The binder in this thread covers a mostly helical face of its target, where greasy patches sit between charged and polar side chains, plus a short loop joining two helices. The target is a DUF6809 family protein from Eubacterium, and the sequence shown may be just one domain of it. The binder is a helical miniprotein of 87 residues. Every structure and every outcome below comes from a prediction model; nobody has measured binding in the lab.

Target sequence: MRFSDMHVHSTFSSDGKSSMNKVITDEEKRLVELMARHQEQLSSFLKNNELVVFEKYIDCFTEYTSLIECQAFEIGFKLAVKMLKNN

Starting binder: SLEELEKIVEKLIKFGKSPNKYSKSKEKIRELIEIVEEFVEFGFEDFEEYAEELKELEKQGPSALLPALQIRREIYANLIIKVLAAA

Predicted structure:
Amino acid sequence: MRFSDMHVHSTFSSDGKSSMNKVITDEEKRLVELMARHQEQLSSFLKNNELVVFEKYIDCFTEYTSLIECQAFEIGFKLAVKMLKNN
Amino acid sequence: SLEELEKIVEKLIKFGKSPNKYSKSKEKIRELIEIVEEFVEFGFEDFEEYAEELKELEKQGPSALLPALQIRREIYANLIIKVLAAA
């Protein structure tokens, strides 16, 4: 192994603090589980046009939340990288 | 290398900006699994737990998409934390 210039994995690896970096709270996990459960219930109750409209709403909502989360992450990650490069 | 990490993150960002349809939730979850496994191969061994959770969710069908995207949010946060910890 002639890679004395180790890639950053050793500096990015957990140093025993990753368990303290849990970001998603138990309450958030509970809410998502409830949302998924209620979505399944509604899908089983609804029929015909109502089911189609519900499915379109859920698709749109999911895509919207995914997009805004991704945009926020993109900004935060690029800022973190700039801070690392300026260190 | 930071360049290698940034390339994997670009895949994750592109994934987050792509369409989300519940009819394609298995394909979306699988795509996310593949990206997470690239982070594990990069050296983020703690991310293996996320890949395992996503694989279980993939088996559960369309209602698992929202929980899978919540795992992605935790991945987002921990990516930023890992870069800041290295700064």

In the starting model, helix 1 and helix 4 of the binder do most of the touching. Each step below adds one or more mutations to the best design so far, and they carry forward only if the result is predicted to bind better.

Step 1 combines K17V, F44W, L79M and A87W. K17, on helix 1, packs against the target's C70 and forms a salt bridge with its E74. F44, in a loop, has no lasting contact. L79, on helix 4, packs on the target's F73, and A87, at the C-terminal end, packs on L84 while its backbone hydrogen-bonds to N87. Predicted binding strength for the K17V/F44W/L79M/A87W variant seems far lower than for the best design so far, which stays unchanged. The model doesn't settle on a placement for this variant, so there are no new contacts to read. One likely factor is that valine has no charge to pair with the target's E74, but the four mutations can't be separated.

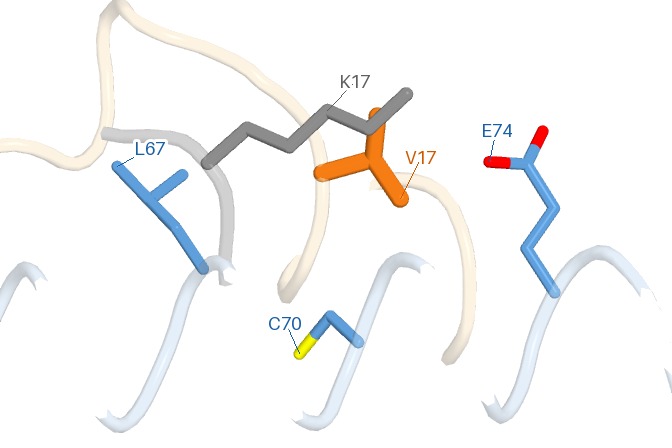
Close-up of K17V with the target's L67, C70 and E74; the old side chain is gray, the new one orange and the target's residues blue. The close-ups each come from a single predicted structure, whose polar contacts are dashed; the text counts only contacts that most of the models share.

Step 2 pairs L5H with F42Y. L5 is on helix 1 and packs on the target's F77. F42, on helix 2, packs on the target's H7 and hydrogen-bonds to it through its own backbone. Engineered into the best design so far, the L5H/F42Y pair is predicted to loosen binding a great deal, so neither mutation is kept. Again the variant has no reliable placement. Histidine is more polar than leucine and probably a poorer partner for a phenylalanine, though F42Y could share the blame.

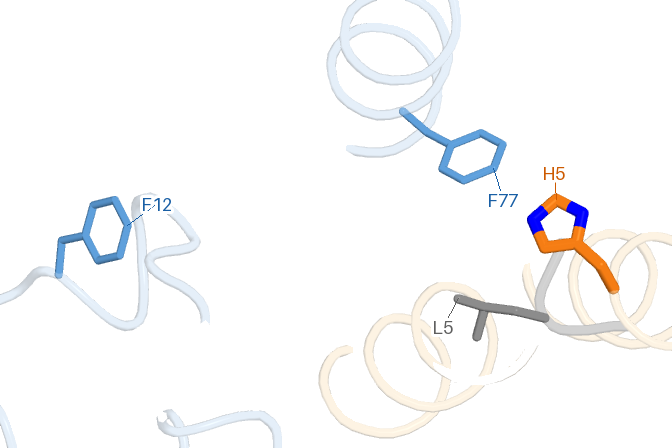
Close-up of L5H with the target's F12 and F77.

Step 3 brings in A77Y and N78Q, neighbours on helix 4 beside the target's loop. A77 packs on the target's V23, and N78 only grazes N21 and V23. Predicted effect of A77Y/N78Q on binding to the target: upward, by a clear margin. Both mutations carry forward. Y77 now packs on V23 and I24, while the Q78 side chain hydrogen-bonds to the backbone of N21. Nearby, the binder's E74 also gains packing on K22. The likely reason is reach: both new side chains are longer and find more of the loop. The pair was made together, so the split between them is unknown.

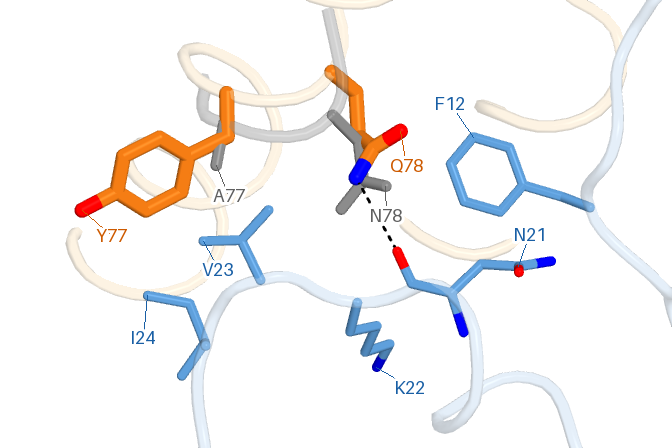
Close-up of N78Q and A77Y with the target's F12, N21, K22, V23 and I24.

Step 4 puts V9Y, K17I, L69S and L79H into that design. V9, on helix 1, packs on the target's F73 and F77. K17 packs on L67 and C70 and keeps its salt bridge with the target's E74. L69, on helix 4, lies close to T62, S66 and E69 without much contact, and L79 packs on F73. Predicted binding strength for the V9Y/K17I/L69S/L79H variant seems far lower than for the best design so far, and all four mutations are dropped. With no trustworthy placement, the contacts can't explain it. Isoleucine does remove the charge opposite the target's E74, which probably hurts.

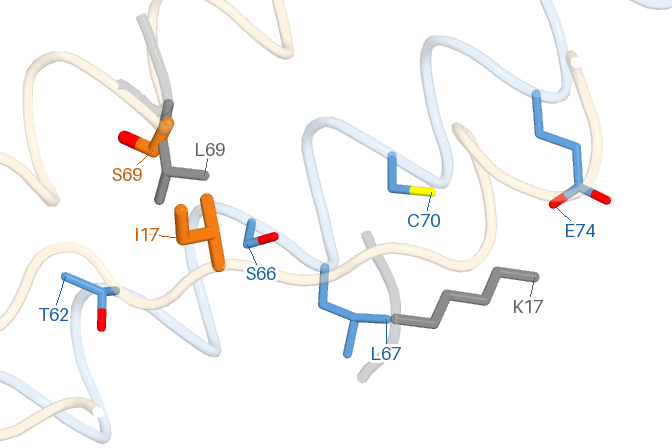
Close-up of K17I and L69S, laid onto the earlier design's pose, with the target's T62, S66, L67, C70 and E74.

Step 5 carries P19E, Y22E, Y76W and L84F. P19, in a loop, just brushes the target's E63. Y22, in the same loop, packs on E55 and hydrogen-bonds to D59 through its backbone. On helix 4, Y76 packs on E69, C70 and F73, and L84 packs on A80 and M83. Engineered into the best design so far, the P19E/Y22E/Y76W/L84F set is predicted to loosen binding severely, and it is not kept. E22 picks up a hydrogen bond to Q39, packs on I58 and retains the backbone bond to D59. W76 shifts to F73 and F77, while E19 and F84 touch what their predecessors touched. Elsewhere, P67 loses A36 and R72 loses its hydrogen bond to the backbone of S66. A plausible reason is charge: two new glutamates arrive where the target already has E55, D59 and E63.

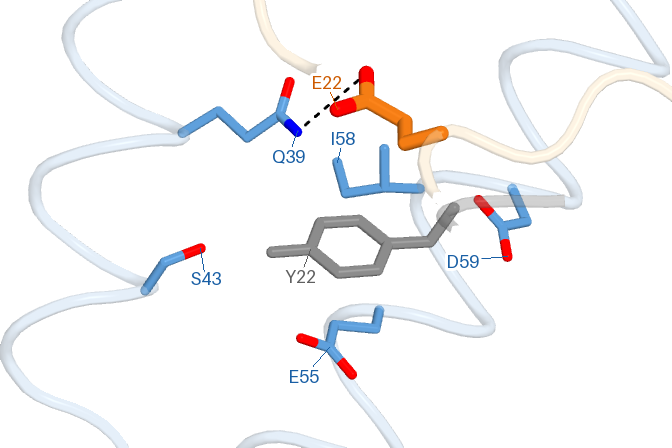
Close-up of Y22E with the target's Q39, S43, E55, I58 and D59.

Step 6 has L2A, L12V, Q70E and K82Q. L2, near the start of helix 1, packs on the target's F3, V81, L84 and K85; L12 only skims F73. On helix 4, Q70 packs on I24, K29 and V32 and its side chain hydrogen-bonds to the backbone of E28, while K82 has no lasting contact. Predicted effect of L2A/L12V/Q70E/K82Q on binding to the target: strongly downward, so the design stays as it was. A2 keeps only F3. E70 packs as before, but its hydrogen bond moves to the backbone of K29. V12 is no closer than L12, and Q82 makes only glancing contacts. F44 and Q78 gain packing on V8 and M20, but L5 loses F77 and R72 loses its bond to the S66 backbone. The small alanine probably leaves greasy surface uncovered, though it isn't tested alone.

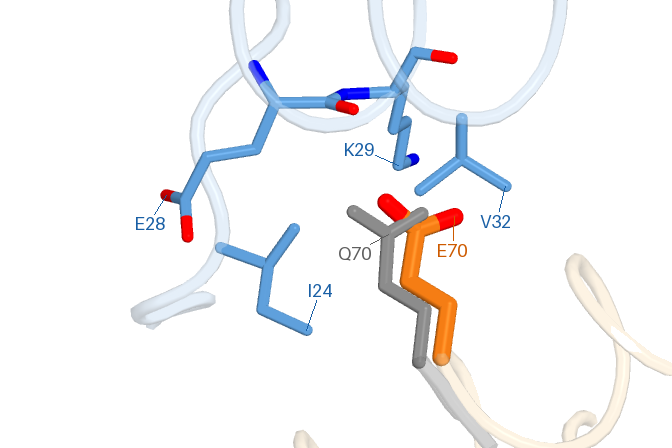
Close-up of Q70E with the target's I24, E28, K29 and V32.

Step 7 joins P62Q, E74L, Y77G and I80N, all on helix 4. P62 sits near the target's Q39 with little contact. The binder's E74 packs on K22, V23 and I24, and its side chain hydrogen-bonds to the backbone of V23 and I24. Y77 packs on V23 and I24, and I80 packs on F73, G76 and F77. Predicted binding strength for the P62Q/E74L/Y77G/I80N variant seems lower than for the best design so far, which is retained. L74 still packs on V23 and I24 but makes no hydrogen bonds, and Q62 and G77 have no lasting contact. N80 keeps F73 and hydrogen-bonds to the backbone of F77. P67, R72 and R73 each lose a contact too. The simplest reading is a weaker grip on the loop, since leucine's side chain can't hydrogen-bond and glycine has none to offer.

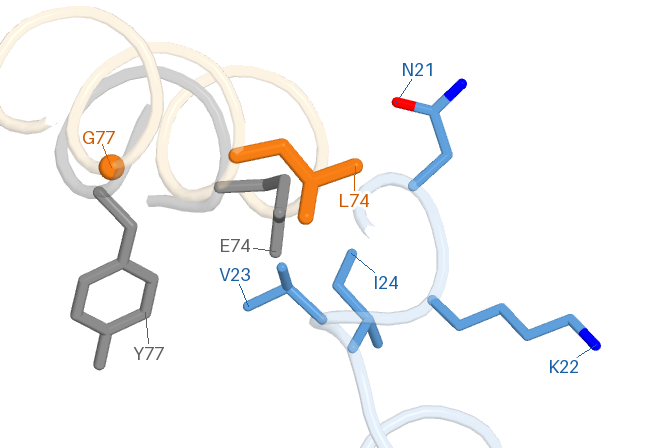
Close-up of E74L and Y77G with the target's N21, K22, V23 and I24.

Step 8 pairs N20D with E74H. N20, in the loop after helix 1, packs on the target's E63 and its side chain hydrogen-bonds to the backbone of T62. The binder's E74 holds the V23 and I24 backbone as before. Engineered into the best design so far, N20D/E74H is predicted to loosen binding, and neither mutation is carried forward. D20 now hydrogen-bonds to S66, and H74 turns to T25 and E28, with a hydrogen bond to E28. Q70 gains packing on E28, but G16, K17 and P67 each lose a contact. The new hydrogen bonds apparently don't make up for those given up at T62, V23 and I24.

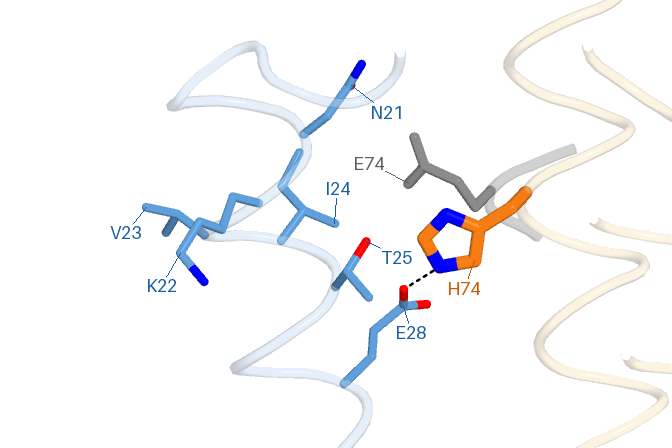
Close-up of E74H with the target's N21, K22, V23, I24, T25 and E28.

Step 9 sets L5V beside E74Q. L5 now packs on the target's F3 as well as F77, and the binder's E74 is still bonded to the loop backbone. Predicted effect of L5V/E74Q on binding to the target: downward. The best design so far stands. V5 only brushes F77, and Q74 has no lasting contact, despite being close to glutamate in size. L79 gains F77, but Q70 loses both I24 and its bond to the E28 backbone, and Y77 loses I24. Less greasy contact at 5 and a lost anchor at 74 could each contribute.

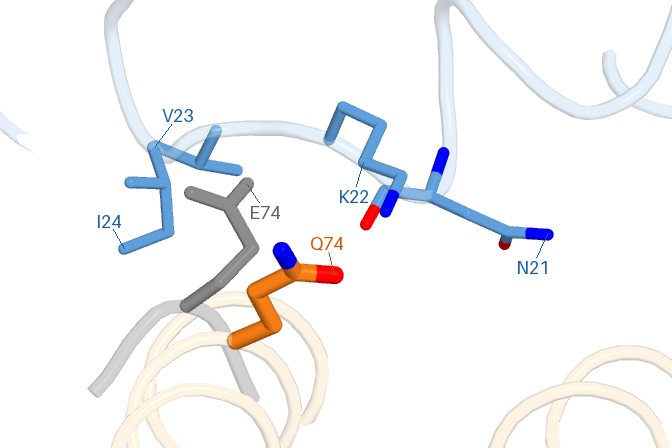
Close-up of E74Q with the target's N21, K22, V23 and I24.

Step 10 includes K17E, L66F, Q78L and A86S. K17 has its salt bridge with the target's E74. On helix 4, L66 packs on M35 and T62, Q78 hydrogen-bonds to the N21 backbone, and A86 packs on M6. Predicted binding strength for the K17E/L66F/Q78L/A86S variant seems far lower than for the best design so far, and nothing is kept. The whole binder shifts on the target. E17 now faces the target's E74 with the same charge, F66 packs on V32 instead, L78 has no lasting contact, and S86 packs on L84. G16 and P67 lose their contacts with S66, V32 and A36. Repulsion between the two glutamates is a likely contributor.

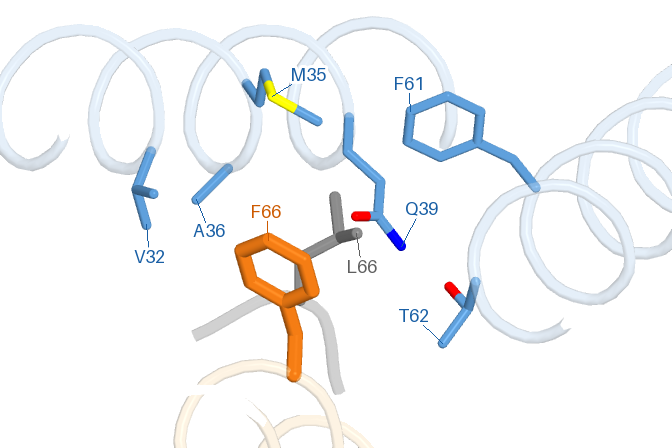
Close-up of L66F with the target's V32, M35, A36, Q39, F61 and T62.

Step 11 matches E74Y with Y76F. The binder's E74 bonds to the loop backbone, and Y76 packs on the target's E69, C70 and F73. Engineered into the best design so far, E74Y/Y76F is predicted to loosen binding by a large amount, so both are discarded. F76 touches the same three residues as Y76 did. Y74 packs only on T25, Q70 loses I24 and the E28 backbone, and R72 loses the S66 backbone. The contacts point towards position 74, where tyrosine doesn't replace the glutamate's hydrogen bonds, but they don't prove it.

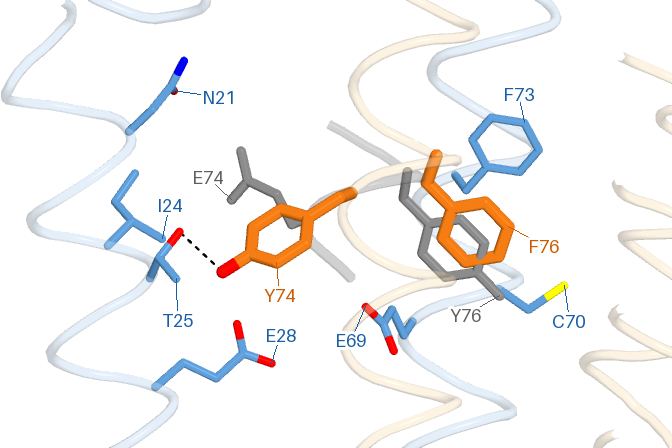
Close-up of E74Y and Y76F with the target's N21, I24, T25, E28, E69, C70 and F73.

Step 12 takes in G16A, Y77S, A86S and A87Q. G16, on helix 1, hydrogen-bonds to the target's S66 through its backbone. Y77 packs on V23 and I24, A86 on M6, and A87 on L84. Predicted effect of G16A/Y77S/A86S/A87Q on binding to the target: downward, and none of the four is retained. A16 packs on C70 but the bond to S66 is gone. S77 reaches only V23, and S86 barely meets L84. Q87 gains M83 while keeping L84. R72 also loses the S66 backbone. The short, polar serine at 77 probably covers the loop less well than tyrosine, and the gain at 87 doesn't offset the rest.

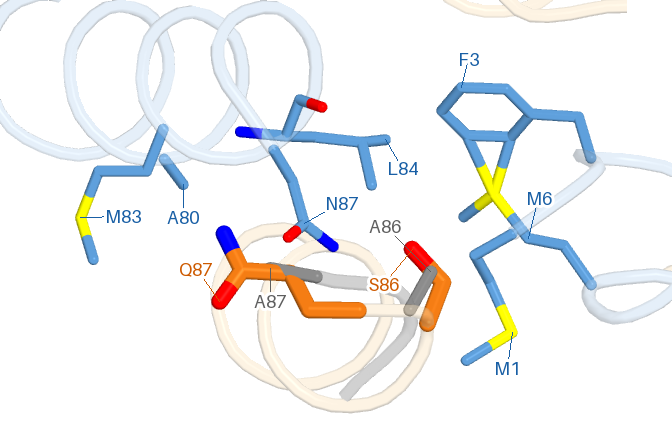
Close-up of A87Q and A86S with the target's M1, F3, M6, A80, M83, L84 and N87.

Step 13 contains E6D and L84Q. E6, on helix 1, sits loosely by the target's F77, V81 and K85. The binder's L84 packs on A80 and M83. Predicted binding strength for the E6D/L84Q variant seems lower than for the best design so far, which remains in place. D6 is left near F77 only, and Q84 hardly meets A80. L79 gains F77, while L2 loses the target's L84. A polar glutamine is probably a poor match for alanine and methionine here.

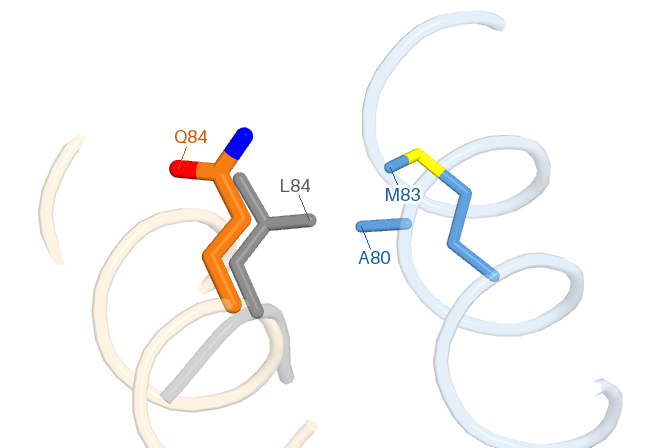
Close-up of L84Q with the target's A80 and M83.

Step 14 assembles I13D, K17L, L84A and A86R. I13, on helix 1, packs on the target's C70, F73 and E74, next to K17 and its salt bridge. The binder's L84 packs on A80 and M83, and A86 on M6. Engineered into the best design so far, I13D/K17L/L84A/A86R is predicted to loosen binding drastically, and the set is rejected. The model finds no dependable placement. Charge offers a reasonable guess: aspartate adds a negative group near the target's E74 just as leucine removes the positive one.

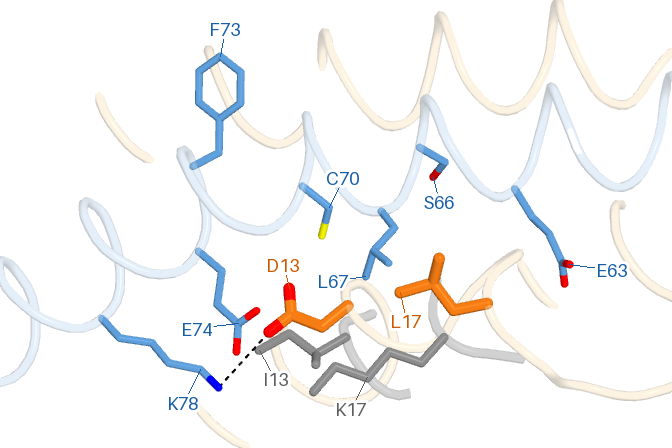
Close-up of K17L and I13D with the target's E63, S66, L67, C70, F73, E74 and K78.

Step 15 unites V9A, E48K, L65I and A87Q. V9 packs on the target's F73 and F77, E48 on helix 3 has no lasting contact, L65 on helix 4 lightly touches T62, and A87 packs on L84. Predicted effect of V9A/E48K/L65I/A87Q on binding to the target: upward, again by a clear margin. All four join A77Y and N78Q in the best design so far. I65 now packs on T62, and Q87 packs on M83 as well as L84. A9 keeps F77 but gives up F73, and K48 still touches nothing. E6, L69 and Q78 gain packing on V81, S66 and M20. The longer glutamine at the end of the chain may help by reaching further, but no single mutation can claim the gain.

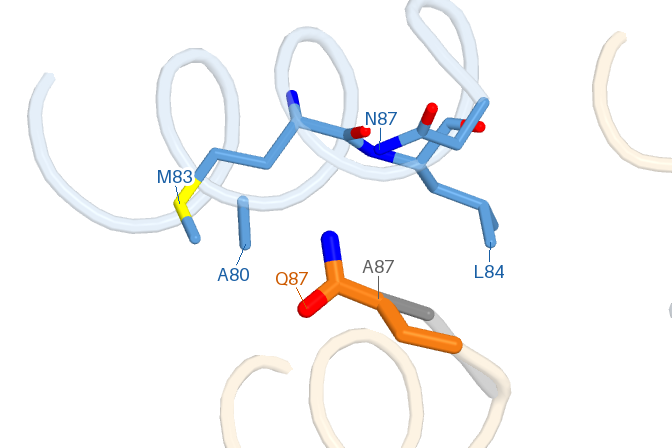
Close-up of A87Q with the target's A80, M83, L84 and N87.

Step 16 merges L5W, K17Q, F42M and Y77L. L5 packs on the target's F3 and F77, K17 on L67 and C70 with its salt bridge to E74, F42 on F3, and Y77 on V23 and I24. Predicted binding strength for the L5W/K17Q/F42M/Y77L variant seems far lower than for the best design so far, so these mutations go no further. W5 only brushes F77, Q17 makes weak contacts, M42 has none that last, and L77 keeps V23 alone. A9 regains F73, but N20, I65 and L69 lose E63, T62 and S66. Glutamine can't form the salt bridge that lysine does, which is probably part of the loss.

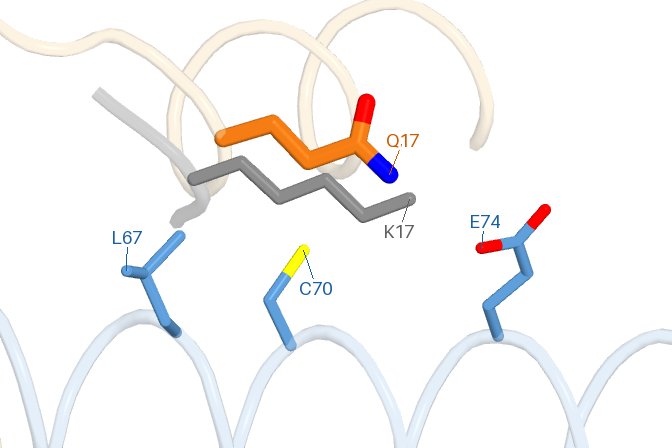
Close-up of K17Q with the target's L67, C70 and E74.

Step 17 groups L5A, D46A, S63P and R72K. L5 packs on the target's F3 and F77, and D46, on helix 3, on M20. S63, on helix 4, packs on A36 and E40 and hydrogen-bonds to E40. R72 hydrogen-bonds to both the side chain and backbone of S66 and forms a salt bridge with E69. Engineered into the best design so far, L5A/D46A/S63P/R72K is predicted to loosen binding very markedly, and none of it is kept. No clear placement emerges. Lysine keeps the positive charge but has fewer hydrogen-bonding groups than arginine, so part of R72's network may be lost.

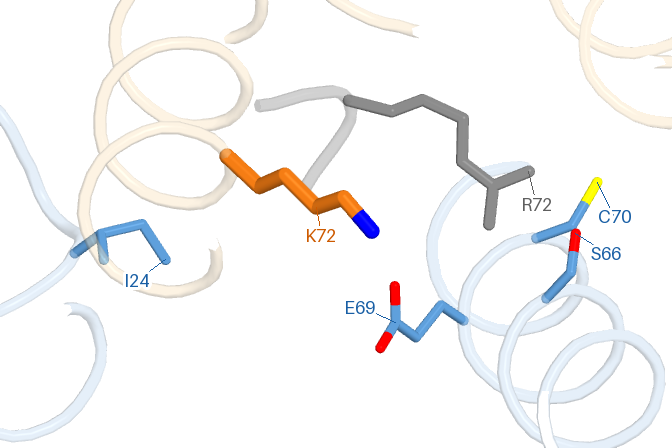
Close-up of R72K, laid onto the earlier design's pose, with the target's I24, S66, E69 and C70.

The best design overall is therefore the one from step 15, with V9A, E48K, L65I, A77Y, N78Q and A87Q. It is predicted to bind far better than the starting binder.

Final binder: SLEELEKIAEKLIKFGKSPNKYSKSKEKIRELIEIVEEFVEFGFEDFKEYAEELKELEKQGPSAILPALQIRREIYYQLIIKVLAAQ

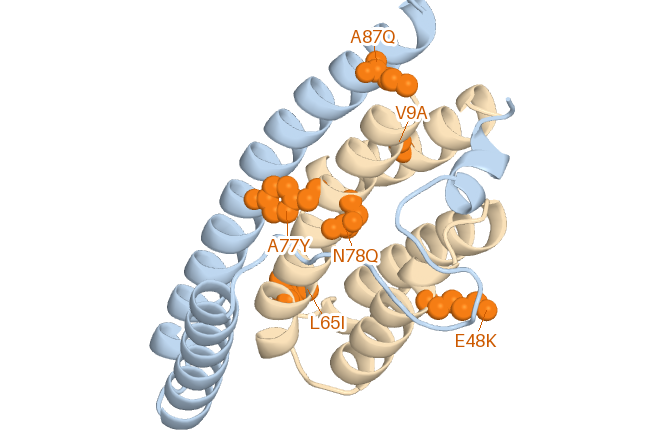
The whole final complex, with the target in pale blue, the binder in pale orange and the side chains that differ from the start as orange spheres.

So what does this target want, as far as the predictions go? They favor a greasy stripe along helices 1 and 4 of the binder. L2, L5, I13, L79, I80, V83 and L84 meet the target's F3, F73, F77, A80, V81, M83 and L84. At position 5, histidine, valine, tryptophan and alanine all came in sets predicted to be worse, so leucine looks like the safe choice. Phenylalanine, glutamine and alanine fared no better at 84. Bulk isn't needed everywhere, though: alanine at 9 sits in the final design.

Position 17 favors lysine, facing the target's E74. Every replacement came with a predicted loss, whether greasy, neutral or negative, and glutamate adds a like charge. R72 appears to play a similar role against S66 and E69, though only one replacement speaks to that, and it came in a set of four.

For the target's loop, the predictions favor side chains that reach its backbone: glutamate at 74 and glutamine at 78, with tyrosine at 77 packing alongside. Leucine, histidine, glutamine and tyrosine at 74 all lost the bonds to V23 and I24. At 77, glycine, serine and leucine each covered less of the loop than tyrosine.

The main thing to avoid is extra negative charge near the target's E55, D59, E63 and E74. Most mutations here were tried in groups, so treat these as leads to test one at a time.